# Designing a nanobody against elongation factor P

The target was elongation factor P from Bacteria candidate phyla.

Target sequence: MASFTDQIKKDMYIKIDGSVYLVTDRRYKTQGRQGGLIIFGAKNIETGQLINQTVKAGTKFEEVETSYSEMQYLYVDGESAYFMNTSTYETIPVNLEMIGDYAQYLKEGDKYLVMFYEGKPVNLRKNSTVELKVVESVDAVKGDTANSATKIVTTETGYKVKVPLFIKQGDVLVINTETGEYSGRA

Starting nanobody, numbered sequentially along the chain: QVQLQESGGGLVQPGGSLRLSCAASGSTSGIKAMGWYRQDPGKGRELVALIKNDGSTHYAGSVKGRFTISRDNAKNTVYLEMSSLKPEDTAVYYCNAEVKLNEYSSKLFWGQGTQVTVSS

Predicted starting complex, target first:
């Protein structure tokens, strides 16, 4: 598939010199009558190497297609999270560096869309929100918090998050996965 | 291919204990890890515990501190000591063996499953 560089956006997968990269950030810079520049960062999906590129807007680039397979999350070990195809029982690792902070939201036994490129598992499809149950609440001490209206709770994955005081053990939280912040009660 | 035989399931009261065992036979030379998963109706199989060839272990958070996995390498047998059992532990428990498939993937092979029921 051929696309133009002014279409490059964060979270797009693109090919540069035979390697596939995940675009991490992007900005546009005007050059007057010469048109614009697309300045972007990207991460190599196999090595994790970060690069910065500057390209002229309106030129061709190669966008890659990825495929997804629904797989069951098993556990983390070393540098990888392990997933199982529930039909074949084949297990595969997905690099934790590519999953990033999203790994803190993964529930063992739940299904996730694993992204593949050329038959290799490279990342997960990441949702903008997740639901996590509170398993442990730490009481706020009166007078010790600047906002006194919040406390920190531990969720079922071990992720700790600041929430309103009315939240209690057993509640299901909606978490914004980009900020890591409480967005509501489910 | 590898064959797995579980034993030790049954009915127990809350707070009780059970010991599961699982013997591997057949093509056992490629086994990298053995362990237990459990399955509730309507859900996928959930990892409970595993033990690798080097003796390292992993436990699901819901069972840590209550269950202990161990292995007798000479017999290719893995054990799950379950204590302080709760109604939430009720499930079919499957022994599994992880066998290397290629350079970066493995395949899980399963026993027939054994029912564990925790009920008063």
């Amino acid at each position: 598939m051929a696309s133009f560089t002014d279409q490059i956006k964060k979270d797009m997968y693109i090919k540069i010199d035979g390697s596939v990269y995940l675009v991490t950030d992007r900005r546009y810079k005007t050059q007057g009558r010469q048109g614009g520049l697309i300045i972007f960062g990207a991460k190599n999906i196999e090595t994790g190497q970060l690069i910065n590129q500057t390209v002229k807007a309106g030129t061709k680039f190669e966008e890659v297609e990825t495929s997804y397979s629904e797989m069951q999350y098993l556990y983390v070990d070393g540098e990888s999270a392990y997933f199982m195809n529930t039909s074949t029982y084949e297990t595969i690792p997905v690099n934790l560096e590519m999953i990033g902070d999203y790994a803190q939201y993964l529930k063992e036994g739940d299904k996730y869309l694993v992204m593949f490129y050329e038959g290799k598992p490279v990342n997960l499809r990441k949702n903008s929100t997740v639901e996590l149950k509170v398993v442990e609440s730490v009481d706020a001490v009166k007078g010790d918090t600047a906002n006194s209206a919040t406390k920190i709770v531990t969720t079922e994955t071990g992720y700790k998050v600041k929430v309103p005081l009315f939240i209690k053990q057993g509640d299901v939280l909606v978490i914004n996965t980009e900020t890591g912040e409480y967005s509501g009660r489910a | 291919q590898v064959q797995l035989q579980e034993s030790g399931g049954g009915l127990v009261q809350p707070g009780g204990s059970l010991r599961l065992s699982c013997a591997a036979s057949g093509s056992t030379s490629g086994i990298k890890a053995m362990g237990w998963y459990r399955q509730d109706p309507g859900k996928g199989r959930e990892l409970v515990a595993l033990i690798k060839n080097d003796g390292s272990t992993h436990y699901a958070g819901s069972v840590k501190g209550r269950f202990t996995i161990s292995r007798d390498n000479a017999k290719n047998t893995v054990y799950l000591e379950m204590s302080s059992l709760k109604p939430e532990d009720t499930a079919v428990y499957y022994c599994n063996a992880e066998v290397k498939l290629n350079e970066y993937s493995s395949k899980l092979f399963w026993g027939q499953g054994t029912q564990v029921t925790v009920s008063s």

All structures and binding effects described here were predicted by computation, not measured in a laboratory.

## Round 1: L50S and L108W

In the starting design, the first template, CDR2 residue L50 rested against target Y75. L108, in CDR3, contacted target M84 and T91 and formed a backbone hydrogen bond with target Y89.

The predicted effect of L50S with L108W on binding was strongly unfavorable. No reliable binding arrangement emerged. Serine may have offered too little nonpolar surface, or tryptophan too much bulk, but the pair could not be separated.

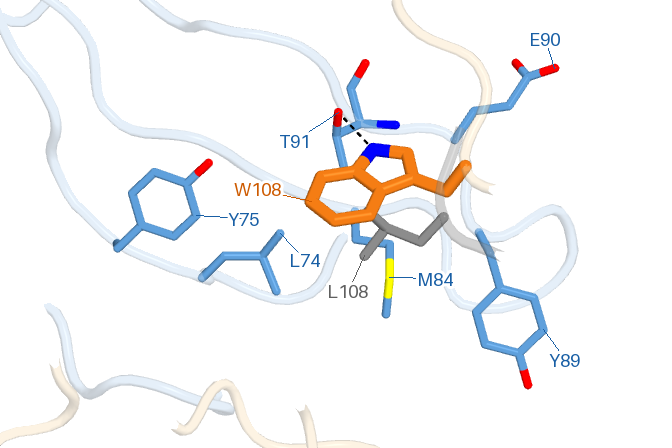
L108W beside target M84, Y89 and T91, with the old side chain in gray, the new one in orange and target residues in blue. These views use one predicted model apiece and draw its polar contacts as dashes; the text goes by what most predictions agree on, which may be fewer bonds.

## Round 2: L50W and L108Y

The same leucines, one against target Y75 and the other against target M84 and T91, both became aromatic.

The modelled interface was far worse than the template's, again without a dependable placement. Crowding at either site was a plausible cause.

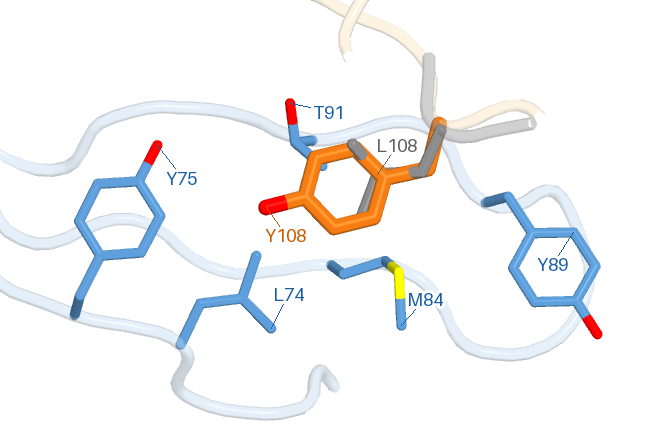
L108Y with target M84, Y89 and T91.

## Round 3: S106G

S106, in CDR3, formed hydrogen bonds with target T91, including one between the two backbones.

The S106G replacement was predicted to boost affinity and became the template. Glycine kept those bonds, and binder E98 gained a hydrogen bond to target T91, although binder S105 lost its packing against target E90. Removing the side chain may have let the loop settle more comfortably along the target strand.

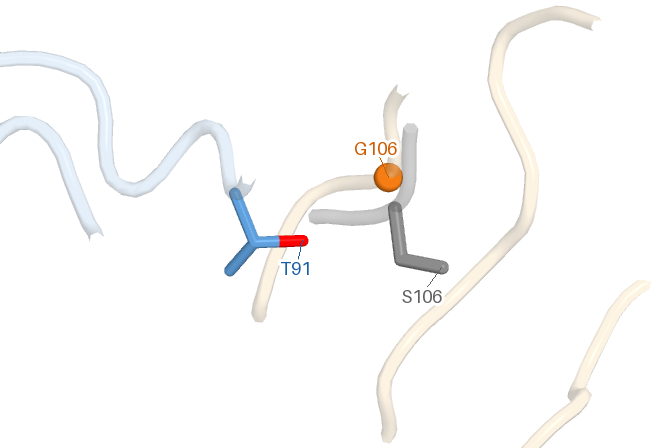
S106G with target T91.

## Round 4: Y104L

Y104, in CDR3, only grazed target T91, I92, P93 and K120.

Leucine here tended to worsen predicted binding, so the template stayed. It packed against target P93, but a branched side chain probably covered this patch less well than a broad aromatic ring.

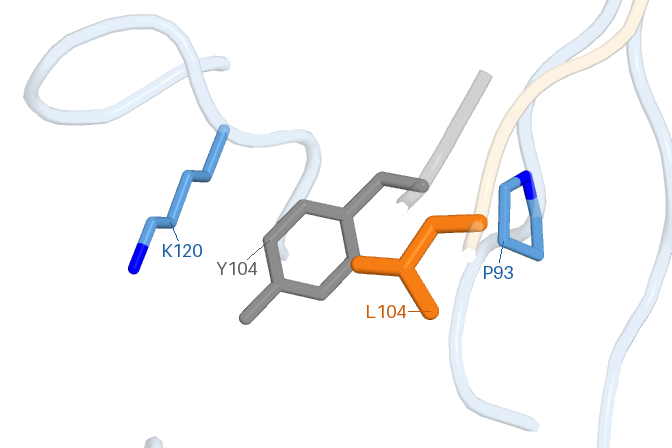
Y104L with target P93 and K120.

## Round 5: H58L and G106E

H58, in CDR2, lay against target Y75, while G106 hydrogen-bonded to target T91.

The computed verdict on H58L with G106E was reduced binding. L58 contacted target Y75 and D77, E106 kept the backbone bonds, and binder W110 reached target M84. However, binder E98 lost its bond to target T91. That loss, or placing a nonpolar leucine beside an aspartate, could have been the cost.

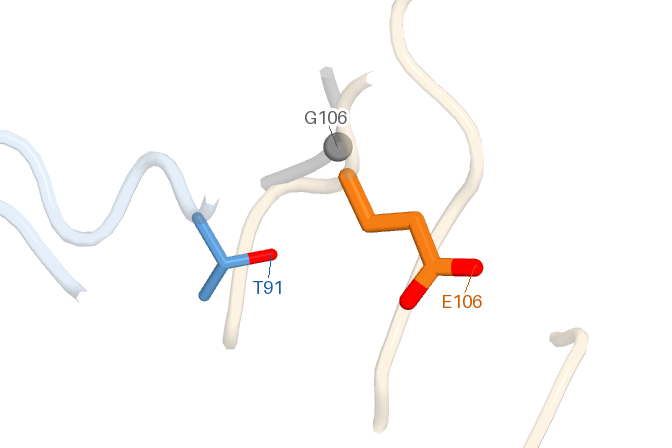
G106E with target T91.

## Round 6: Y104N and G106D

Y104 lightly touched the patch around target P93, and G106 paired with the backbone of target T91.

Together, Y104N and G106D had a strongly unfavorable predicted effect. The nanobody bound in a different position, with N104 brushing target D110 and D106 against target G109. Losing the ring and adding a charge may both have destabilized the original arrangement.

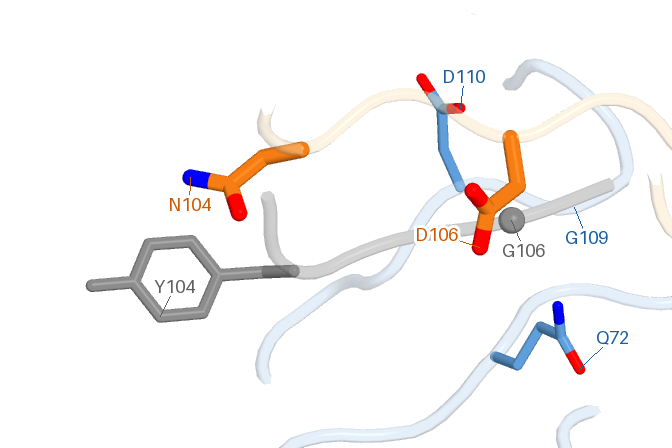
G106D and Y104N with target Q72, G109 and D110, with the old binder superimposed on the new pose.

## Round 7: G106Y

G106, which held target T91 through its backbone alone, received an aromatic side chain.

The modelled interface for G106Y was worse than the template's. Tyrosine packed against target Y82 and kept the backbone pairing, but the other hydrogen bond to target T91 disappeared. The added contact apparently did not repay the loss of glycine's compactness or flexibility.

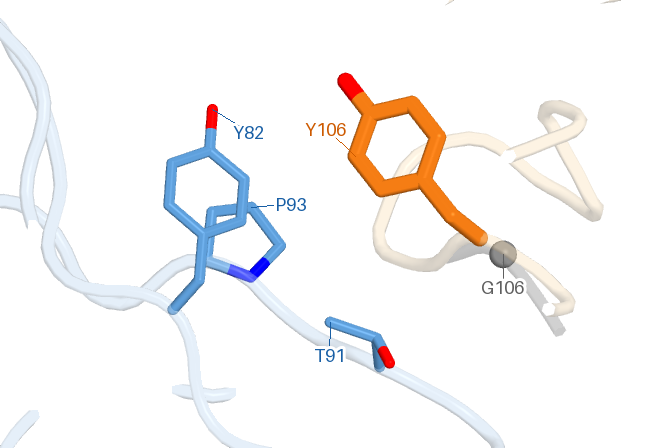
G106Y with target Y82, T91 and P93.

## Round 8: L108V

L108 touched target M84 and T91 and paired with the backbone of target Y89.

The L108V replacement left predicted affinity about unchanged and was not adopted. Valine kept the M84 contact and backbone bond but no longer packed against T91. Elsewhere, contacts were traded: binder Y37 moved from target L74 to Q72, and binder L101 left target E90. A smaller aliphatic residue seemed sufficient here.

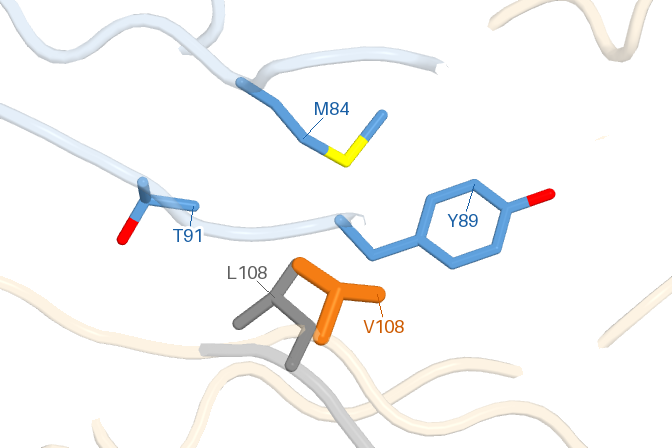
L108V with target M84, Y89 and T91.

## Round 9: S105R

S105, in CDR3, made only glancing contact with target T91 and I92.

Arginine here greatly worsened predicted binding. It formed a salt bridge with target E90, while binder L101 lost its packing against that residue. The long side chain may have displaced a useful neighbor, and an exposed salt bridge often yields little because both charges must shed water.

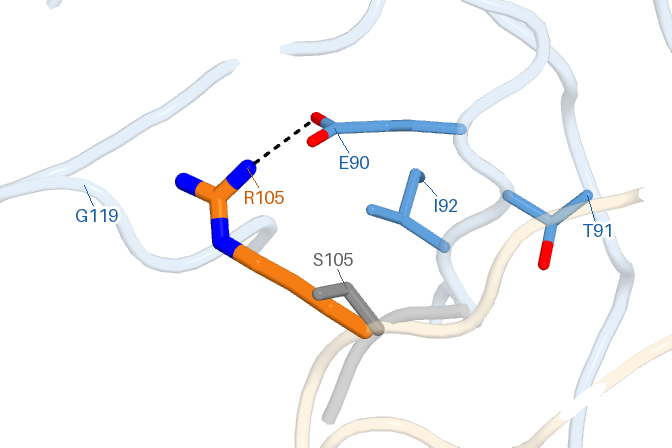
S105R with target E90, T91, I92 and G119.

## Round 10: G106K

G106, hydrogen-bonded to target T91, was replaced by a long, positively charged residue.

The computed verdict on G106K was greatly reduced binding. Lysine hydrogen-bonded to target Y75, packed against target Y82 and kept the backbone pairing. Yet its other bond to target T91 was lost, as was that of binder E98. Both charges had now fared poorly at 106, suggesting that having a side chain at all was the difficulty.

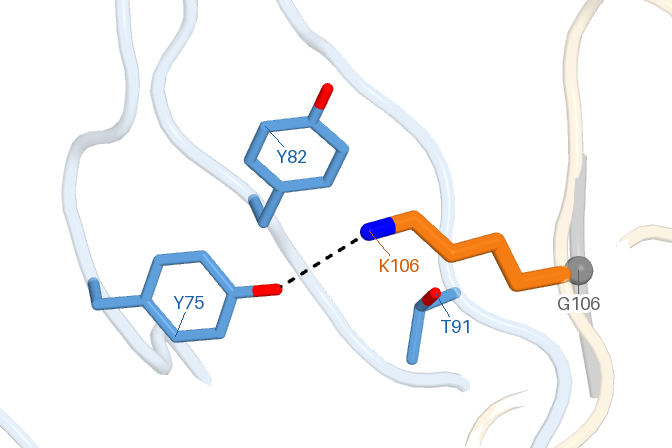
G106K with target Y75, Y82 and T91.

## Round 11: L50T and G106S

L50 rested on target Y75, and G106 bonded to target T91.

The predicted effect of L50T with G106S was strongly unfavorable. T50 made no persistent target contact, S106 kept only the backbone pairing, and binder E98 lost its bond to target T91. Restoring serine undid the gain of round 3, and threonine was probably too short to reach the tyrosine ring.

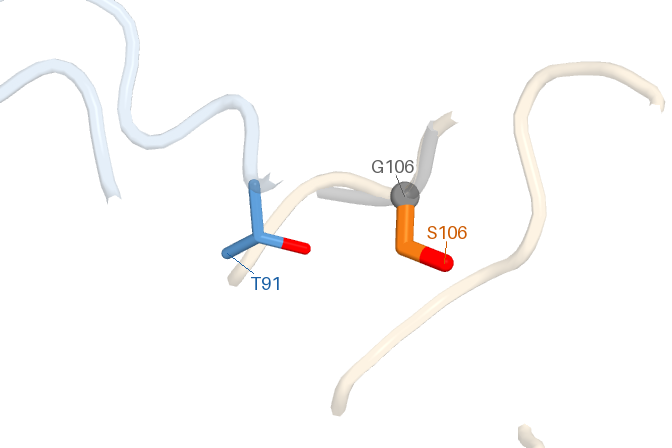
G106S with target T91.

## Round 12: E98V

E98, in CDR3, formed a hydrogen bond with target T91.

The modelled interface for E98V was far worse than the template's, with no trustworthy binding arrangement. Valine's side chain cannot form that bond. Since other variants had lost the bond yet stayed in place, glutamate may also have supported the loop's shape.

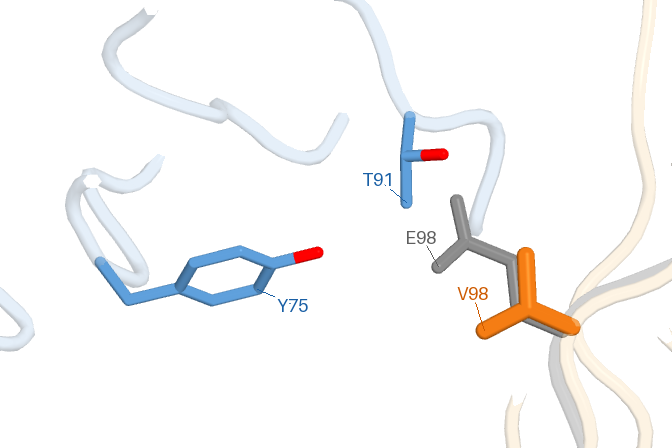
E98V with target Y75 and T91, with the variant superimposed on the earlier design's pose.

## Round 13: Y104W and K107L

Y104 skimmed the patch around target P93. K107, also in CDR3, lightly touched target T88, Y89, E90 and T91.

The Y104W and K107L pair was predicted to raise affinity and became the template. W104 packed against target P93, K120 and P121, whereas L107 remained peripheral. Binder Y37, L47 and K52 gained packing against target M84, L74 and Y75, respectively. The whole interface seemed to sit more snugly, though this round could not credit either replacement alone.

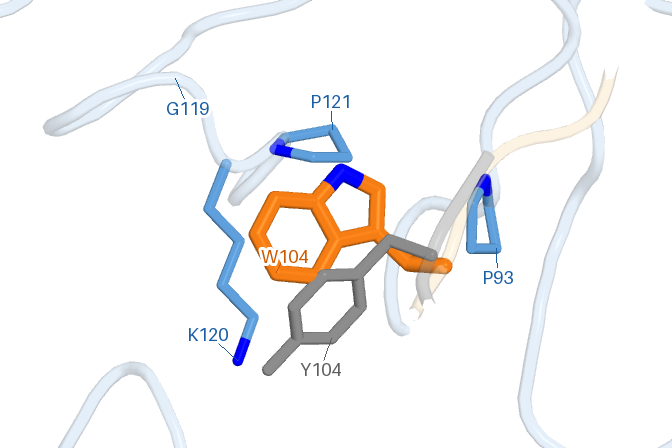
Y104W with target P93, G119, K120 and P121.

## Round 14: G106F and L108M

G106 bonded to target T91, while L108 contacted target M84 and T91 and paired with target Y89.

Combining G106F with L108M made predicted binding much worse. Both backbone pairings survived and M108 added packing against target Y89. However, F106 lost the other bond to target T91, and framework residues Y37 and L47 lost contact with target L74. Extra bulk in CDR3 may have lifted the framework away.

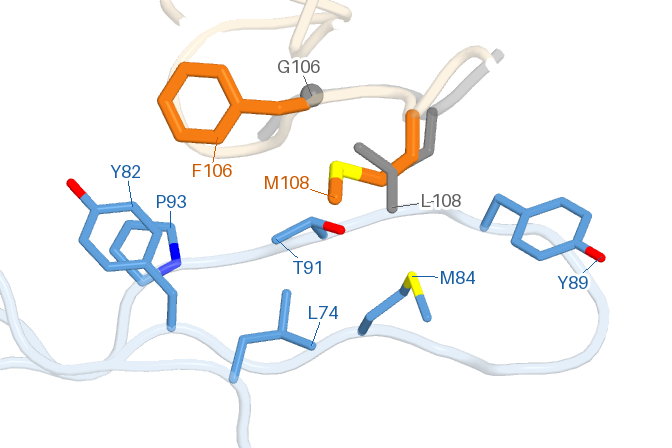
L108M and G106F with target Y82, M84, Y89 and T91.

## Round 15: G106Y and L107M

G106 bonded to target T91, and L107 brushed target residues T88 through T91.

The computed verdict on G106Y with L107M was greatly reduced binding. Y106 packed against target Y82, and M107 against target Y89 and E90. Binder E98 switched its hydrogen bond from target T91 to Y75, and binder Y37 left target M84. Tyrosine was the likelier cause, given round 7, but methionine's share was unresolved.

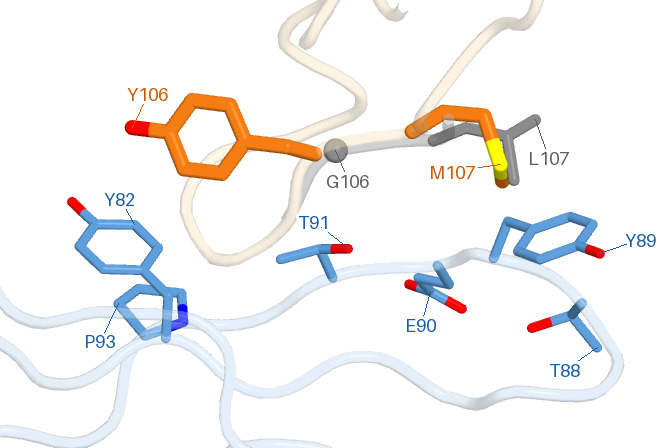
G106Y and L107M with target Y82, Y89, E90 and T91.

## Round 16: W104Y

W104, which lay against target P93, K120 and P121, was returned to tyrosine.

The predicted effect of W104Y was essentially neutral, so tryptophan stayed. Tyrosine kept all three contacts and added a hydrogen bond to the backbone of target G119. Either ring thus seemed adequate, pointing to K107L as the likelier source of the gain in round 13. The light contacts at 107 did not explain why.

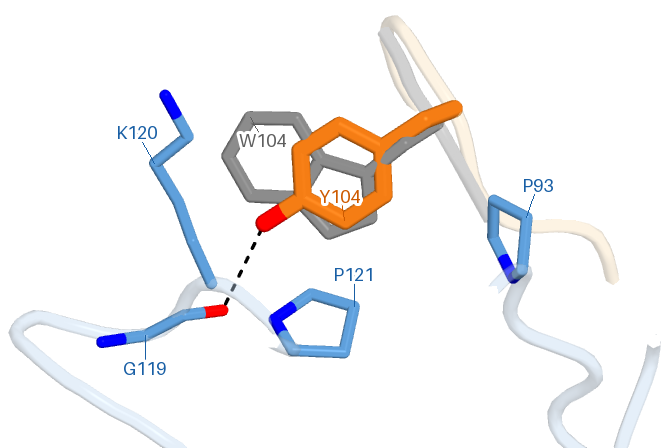
W104Y with target P93, G119, K120 and P121.

## The resulting design and what the target wants

The best design, from round 13, carried Y104W, S106G and K107L. It was predicted to bind far better than the starting nanobody, with moderate confidence in the interface.

Final sequence: QVQLQESGGGLVQPGGSLRLSCAASGSTSGIKAMGWYRQDPGKGRELVALIKNDGSTHYAGSVKGRFTISRDNAKNTVYLEMSSLKPEDTAVYYCNAEVKLNEWSGLLFWGQGTQVTVSS

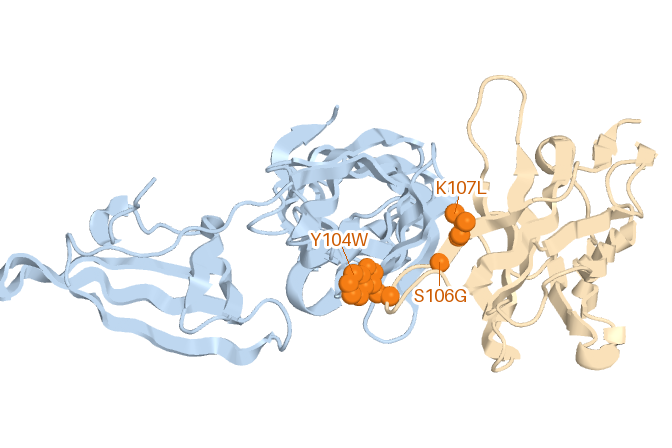
The final complex, with the target in pale blue, the binder in pale orange and side chains that differ from the start as orange spheres.

The predictions favored a CDR3 lying close along target Y89 to T91, held by backbone hydrogen bonds from binder positions 106 and 108. They favored glycine at 106, leucine or valine at 108 against target M84, and glutamate at 98 to bond with target T91. Position 104 suited an aromatic ring over target P93, K120 and P121, position 105 did better with serine than arginine, and 107 appeared to prefer leucine to lysine.

Outside CDR3, the models favored keeping L50 and H58 against target Y75, although these were changed only alongside other residues. The salt bridge from binder K52 to target D77 and the framework contacts of Y37, L47 and W110 were present but untested. Above all, the predictions argued against bulk or charge at 106, where new side-chain contacts never made up for the loss of glycine.